# Designing a minibinder against ThiS

The target is the bacterial sulfur carrier protein ThiS.

Target sequence: MQSQMEIKIHINGKPSTFKETLSIDQLLSELGYKDHFVAVAVNSQCILRKNYGTHQIQSADEIEILAPMAGG

Starting binder sequence: SSPAARQAALEAYLLYNLRRKVELIIEVVLSMLKSDSPKVKEELKKEAEEKLKGFDKMYKIIAKQVKSPESKKIVEELKDRGDAAKSVLKAN

Here is the predicted structure of the unmutated complex.
Amino acid sequence: MQSQMEIKIHINGKPSTFKETLSIDQLLSELGYKDHFVAVAVNSQCILRKNYGTHQIQSADEIEILAPMAGG
Amino acid sequence: SSPAARQAALEAYLLYNLRRKVELIIEVVLSMLKSDSPKVKEELKKEAEEKLKGFDKMYKIIAKQVKSPESKKIVEELKDRGDAAKSVLKAN
């Protein structure tokens, strides 16, 4: 059975596609949040910061990144 | 201006205010998470919870007033951000 080569997710309500699964840490780095203090919820469930490196994002995940407003 | 133009302007105003509300709540939540003081964290948690109650009330009102599919989608996106903030408060 073909595994998930592409994942399709929503980030803050916007669709995004990635070539393969990635951890929350990798997602935050891809999106430019590496140096920001943020909070993350996946499917309405808070993910603790200590788990960002191991939590693998799944296709169809609804991801909310709670970050400071840019520019302000 | 036409009634349609007035409705569109009303919806933009309502969405702006709803978005502003949830964004301010997120700032309080992030401040709570960053604090090293248990007392300050609890005060910020209570502040965020109170602001979320106001947001939920405003959401219910605005959801009934917006008509366009675009505005309805934005309202629900903002509700989802509020729900994420609630989840963070419950976990911390």
């Amino acid at each position: 059975m073909q595994s998930q080569m592409e994942i399709k997710i929503h980030i803050n309500g916007k669709p995004s596609t990635f070539k393969e699964t990635l951890s929350i840490d990798q997602l935050l780095s891809e999106l430019g949040y590496k140096d920001h203090f943020v909070a993350v919820a996946v499917n309405s469930q808070c993910i603790l910061r200590k788990n960002y490196g191991t939590h693998q994002i799944q296709s169809a995940d609804e991801i909310e990144i709670l970050a400071p407003m840019a520019g302000g | 201006s036409s009634p349609a133009a007035r409705q569109a302007a009303l919806e933009a105003y309502l969405l702006y205010n709803l978005r502003r509300k949830v964004e301010l709540i997120i700032e309080v939540v992030l401040s709570m998470l960053k604090s090293d003081s248990p007392k300050v964290k609890e005060e910020l948690k209570k502040e965020a919870e109170e602001k979320l109650k106001g947001f939920d009330k405003m959401y219910k009102i605005i959801a009934k007033q917006v008509k366009s599919p675009e505005s309805k989608k934005i309202v629900e996106e903002l509700k989802d951000r509020g729900d994420a903030a609630k989840s963070v408060l419950k976990a911390n």

All structures and outcomes described here are computed predictions, not laboratory measurements.

## Basic side chains on helices 3 and 1

What does R81T do to the starting design, our first template? On helix 3, the binder's R81 forms a salt bridge with the target's E64 and hydrogen bonds with its N12 and the backbone of I65.

Result: The mutant ranks far lower, and no reliable bound arrangement emerges. Threonine is uncharged and probably too short to reach arginine's partners.

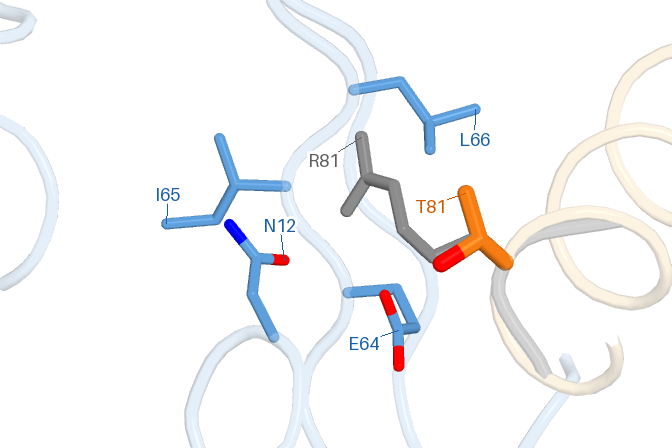
R81T overlaid on the template's pose, with the old side chain in gray, the new one in orange, and target residues N12, E64, I65 and L66 in blue. These views use one predicted model apiece and draw its polar contacts as dashes; the text follows the consensus of the predictions, so the two can differ.

How does K34Y fare? The binder's K34, on helix 1, rests against the target's F37.

Result: Computed binding goes down, and the binder's placement becomes uncertain. Although aromatic rings can pair well, tyrosine may fit beside F37 less easily than a flexible lysine.

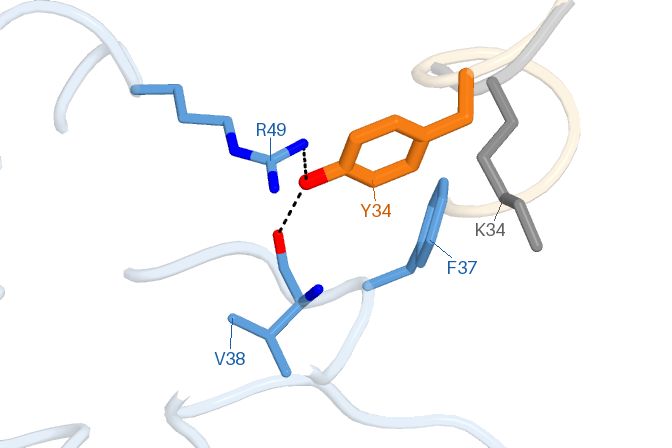
K34Y with target residues F37, V38 and R49.

## The face of helix 3

What happens when E77N and D83K come together on helix 3? The binder's E77 only grazes the target's G13, and D83 has no consistent partner.

Result: The modelled interface improves greatly, and this mutant becomes the template. N77 still only grazes G13, while K83 now lies against the target's S44. Removing two acids and adding a base may suit a surface bearing E62 and E64, but neither mutation can be credited alone.

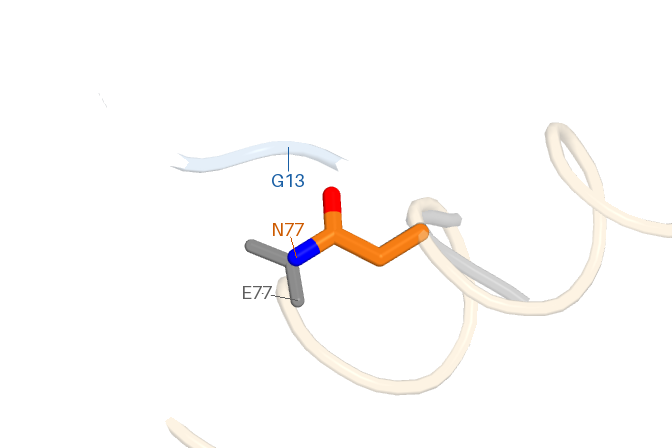
E77N with target residue G13.

How does the new template respond to R81Y with V88L? The binder's R81 bonds with the target's N12, E64 and I65, while V88 nestles against its A39 and C46.

Result: The pair is predicted to be very harmful, leaving no dependable pose. Losing arginine's charge and bonding pattern could explain this, as with R81T, so the effect of the larger leucine remains unknown.

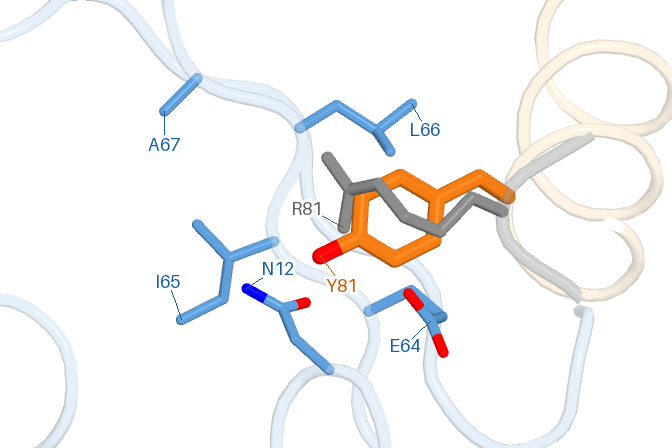
R81Y overlaid on the template's pose, with target residues N12, E64, I65, L66 and A67.

What is the effect of S87E? On helix 3, the binder's S87 hydrogen bonds to the target backbone at S44 and C46 and touches Q45.

Result: Computed binding goes down sharply. E87 leans on S44, but the backbone hydrogen bonds are gone. A long, charged side chain seems poorly suited to a spot where serine's small hydroxyl tucks against the main chain.

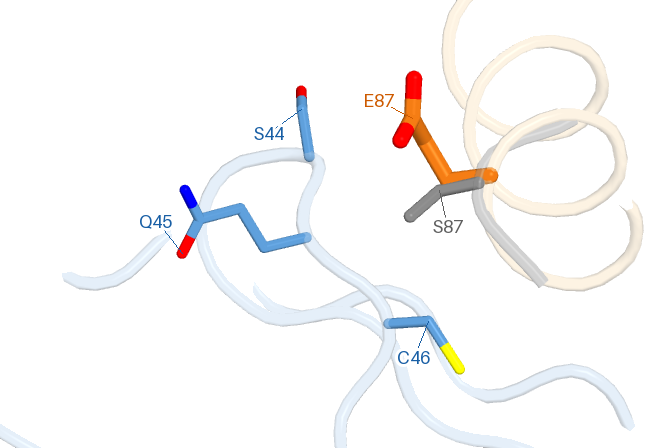
S87E with target residues S44, Q45 and C46.

Where does a mutant with R81L and S87V rank? The binder's R81 bonds with the target's N12, E64 and I65, and S87 with the backbone of its S44 and C46.

Result: It ranks far lower than the template and cannot be placed on the target with confidence. Neither new side chain can form hydrogen bonds, which probably leaves both polar sites unsatisfied.

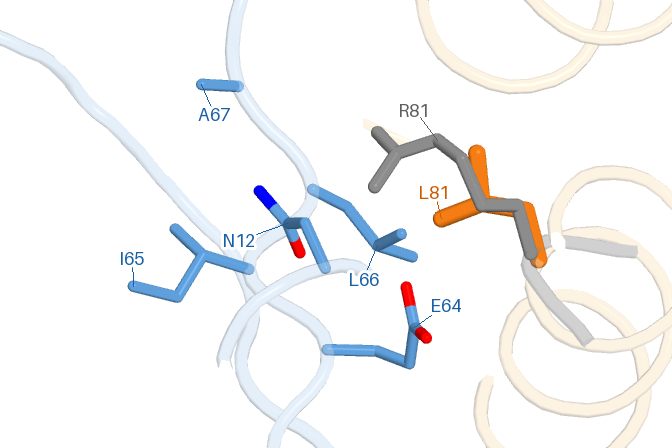
R81L overlaid on the template's pose, with target residues N12, E64, I65, L66 and A67.

## Helix 1 and its neighbours on helix 3

What follows from L33I? The binder's L33, on helix 1, sits against the target's F37.

Result: The modelled interface deteriorates. I33 still meets F37, but the binder's L30 loses the target's L66, and its K83 loses S44. Isoleucine branches closer to the backbone than leucine, which may shift how the binder sits.

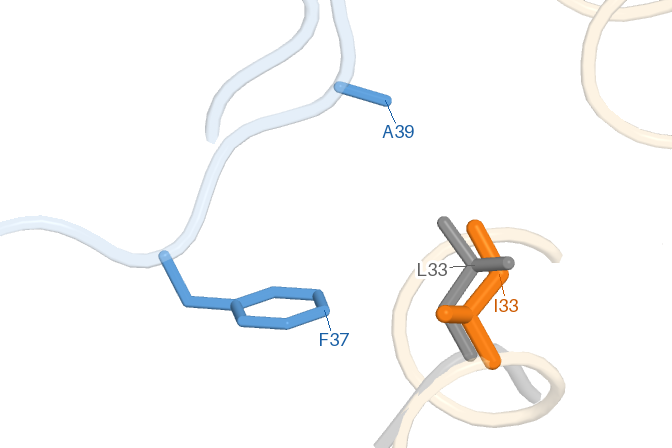
L33I with target residues F37 and A39.

What if L33I is combined with R81H? In the template, L33 touches the target's F37, and R81 bonds with its N12, E64 and I65.

Result: Together they are predicted to diminish binding severely, and no trustworthy pose is found. The drop exceeds that of L33I alone, suggesting that histidine, shorter and mostly neutral, cannot stand in for arginine.

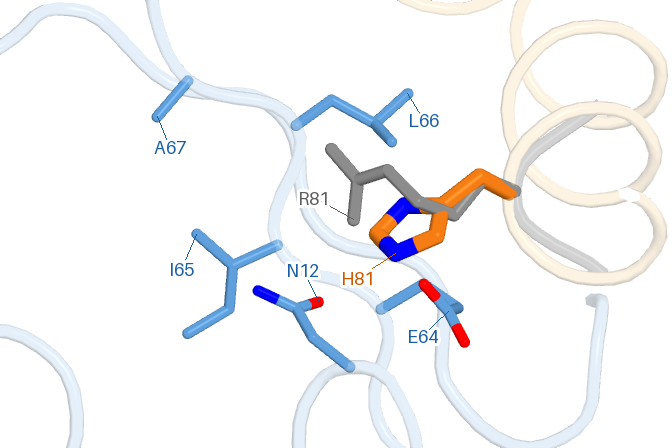
R81H overlaid on the template's pose, with target residues N12, E64, I65, L66 and A67.

How does E27D compare with the template? On helix 1, the binder's E27 hydrogen bonds to the backbone of the target's M69.

Result: The mutation is predicted to be harmless but brings no gain, so the template stays. The shorter D27 only brushes the target's P68 and M69. The lost hydrogen bond apparently contributes little overall.

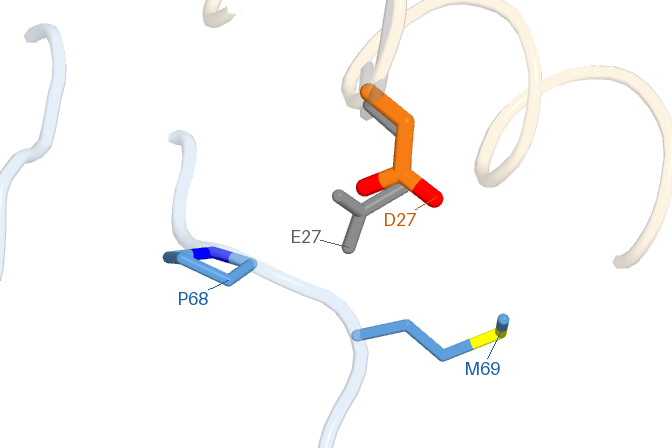
E27D with target residues P68 and M69.

What do L30W and D80Y do together? The binder's L30, on helix 1, lies among the target's F37, V38, L66, A67 and P68. Its D80, on helix 3, sits near the target's like-charged E62 and E64.

Result: The mutant ranks far lower, with no convincing bound pose. Tryptophan may be too bulky for the hydrophobic patch that leucine fills, though the tyrosine could also contribute.

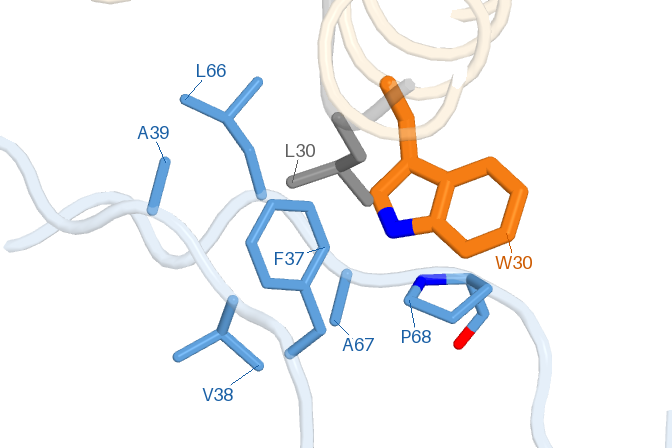
L30W with target residues F37, V38, A39, L66, A67 and P68.

What comes of E27Q? It replaces the binder's glutamate, which bonds to the target's M69 backbone, with an amide of similar size.

Result: Computed binding goes up, and Q27 joins the template. It rests against M69 without that hydrogen bond. Since aspartate also loses the bond but brings no gain, the benefit may come from shedding the negative charge while keeping the reach.

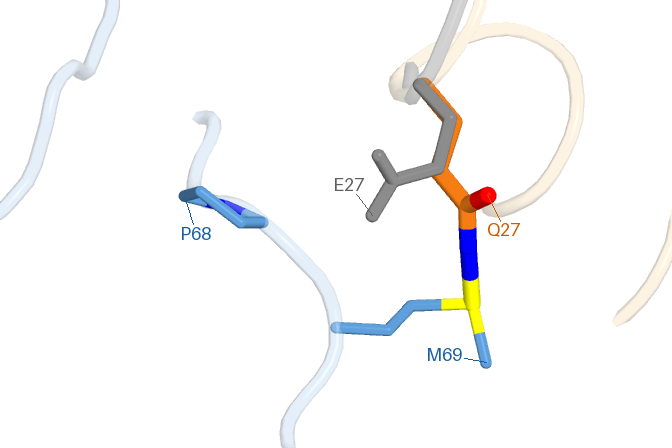
E27Q with target residues P68 and M69.

## Along helix 3

How does D80K fare? In the current template, the binder's D80 lies close to another acid, the target's E62.

Result: The mutation is predicted to boost binding and is carried forward. K80 forms a salt bridge with E62, and the binder's Q27 gains a hydrogen bond to the backbone of the target's A67. Turning repulsion into attraction is the likely reason.

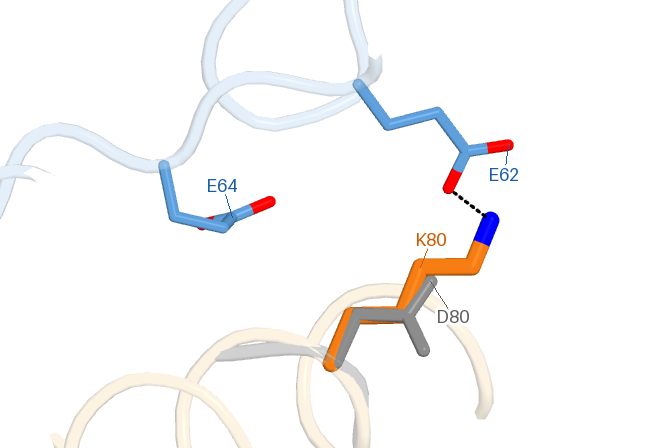
D80K with target residues E62 and E64.

What does A85V do? The binder's A85 makes only glancing contact with the target's L66.

Result: The ranking is essentially unchanged, and the template keeps alanine. V85 likewise only skims L66, although the binder's K80 now also presses against the target's E62. Position 85 seems too peripheral for a little extra bulk to matter.

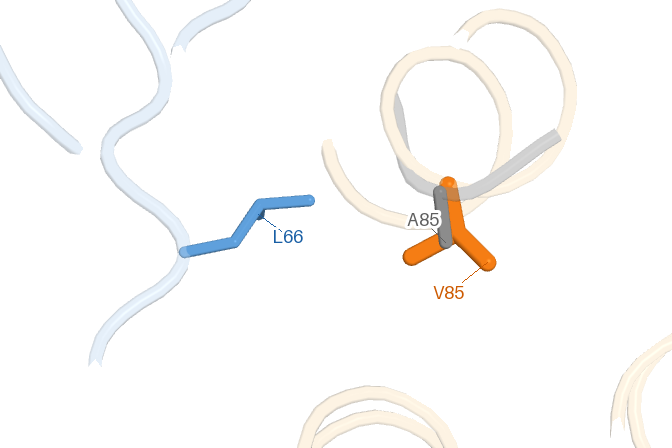
A85V with target residue L66.

Where does S87N rank? The binder's S87 hydrogen bonds to the target backbone at S44 and C46 and sits against Q45 and C46.

Result: This mutant ranks lower. N87 keeps the bond to S44 but loses the contacts with Q45 and C46. Asparagine appears to reproduce part of serine's role, which would fit its milder setback compared with glutamate.

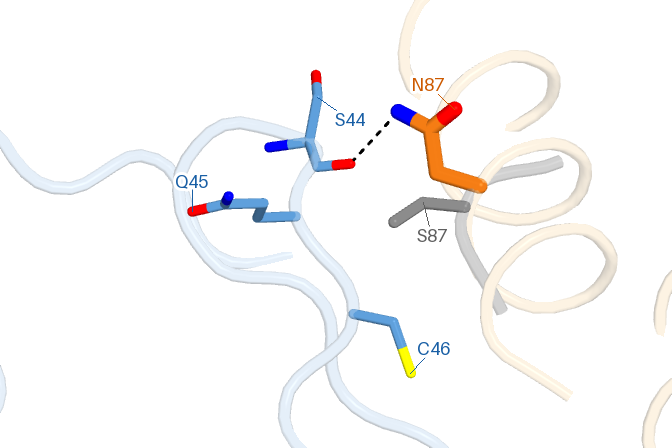
S87N with target residues S44, Q45 and C46.

## The F37 patch and the lysines of helix 3

What happens with K34L and K83Y together? The binder's K34 lies against the target's F37, and K83 against its S44.

Result: The modelled interface deteriorates markedly. L34 still touches F37, but Y83 finds no lasting partner. The binder's Q27 also loses its contacts with the target's A67 and P68, and L30 loses L66. Removing two positive charges may weaken attraction to the target and shift the pose, but the mutations' separate effects are unknown.

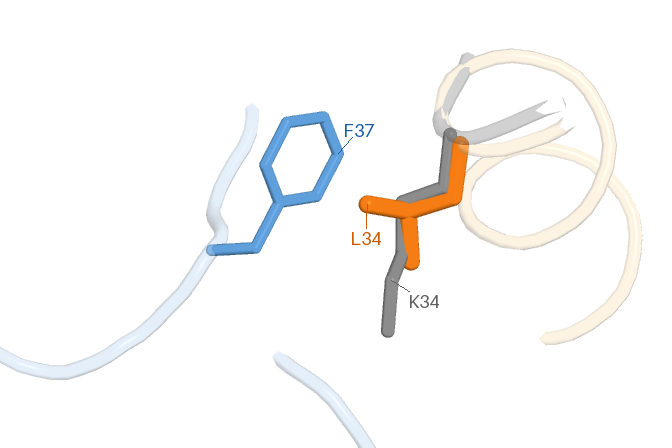
K34L with target residue F37.

How does the template respond to L30P with K80R? The binder's L30 contacts the target's F37, V38, L66, A67 and P68, while K80 forms a salt bridge with its E62.

Result: The pair is predicted to be harmful. R80 preserves the salt bridge, but P30 touches only P68, and the binder's Q27 loses A67 and P68. Proline is the likelier cause, since it covers less surface and tends to distort helices, although neither mutation is tested alone.

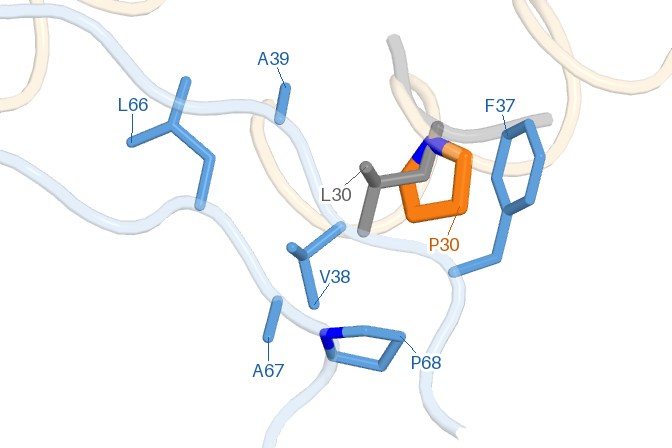
L30P with target residues F37, V38, A39, L66, A67 and P68.

## The whole interface

The best design overall carries E27Q, E77N, D80K and D83K. It ranks far higher than the start, and its interface is predicted with confidence.

Final binder sequence: SSPAARQAALEAYLLYNLRRKVELIIQVVLSMLKSDSPKVKEELKKEAEEKLKGFDKMYKIIAKQVKSPESKKIVENLKKRGKAAKSVLKAN

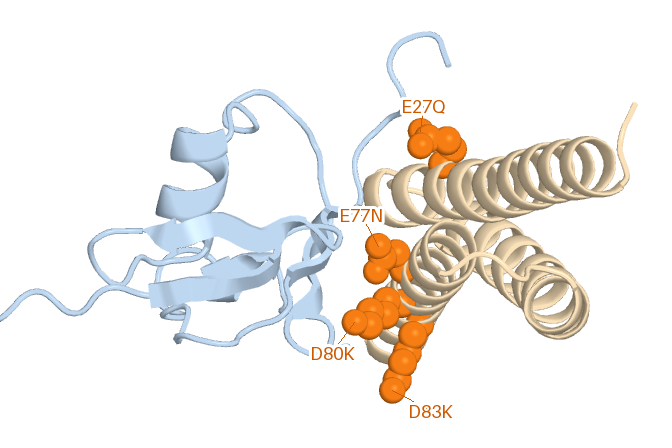
The final complex, with the target in pale blue, the binder in pale orange, and the side chains that differ from the start as orange spheres.

On helix 3, the predictions favor arginine at binder position 81, reaching the target's N12, E64 and I65, and a small serine at 87, bonding to the target backbone at S44 and C46. Every mutant that replaces either ranks lower. The binder's A84, V88 and A91 add compact nonpolar contacts, though their individual importance is untested, and position 85 accepts alanine or valine.

On helix 1, the predictions favor leucine at 30, in the hydrophobic patch around the target's F37 and L66, with leucine at 33 and lysine at 34 beside F37. The binder's E23 and I26, never varied, rest on the target's M69 and L66 respectively. Isoleucine at 33 and tyrosine at 34 are predicted to be harmful. Tryptophan and proline at 30 also look best avoided, though that evidence comes from paired mutations.

Around these contacts, the predictions favor a less acidic binder: neutral glutamine at 27, lysine at 80 opposite the target's E62, and asparagine at 77 together with lysine at 83. They argue against placing an acid beside the target's acidic strand, and against trading the hydrogen bonds of R81 and S87 for nonpolar side chains.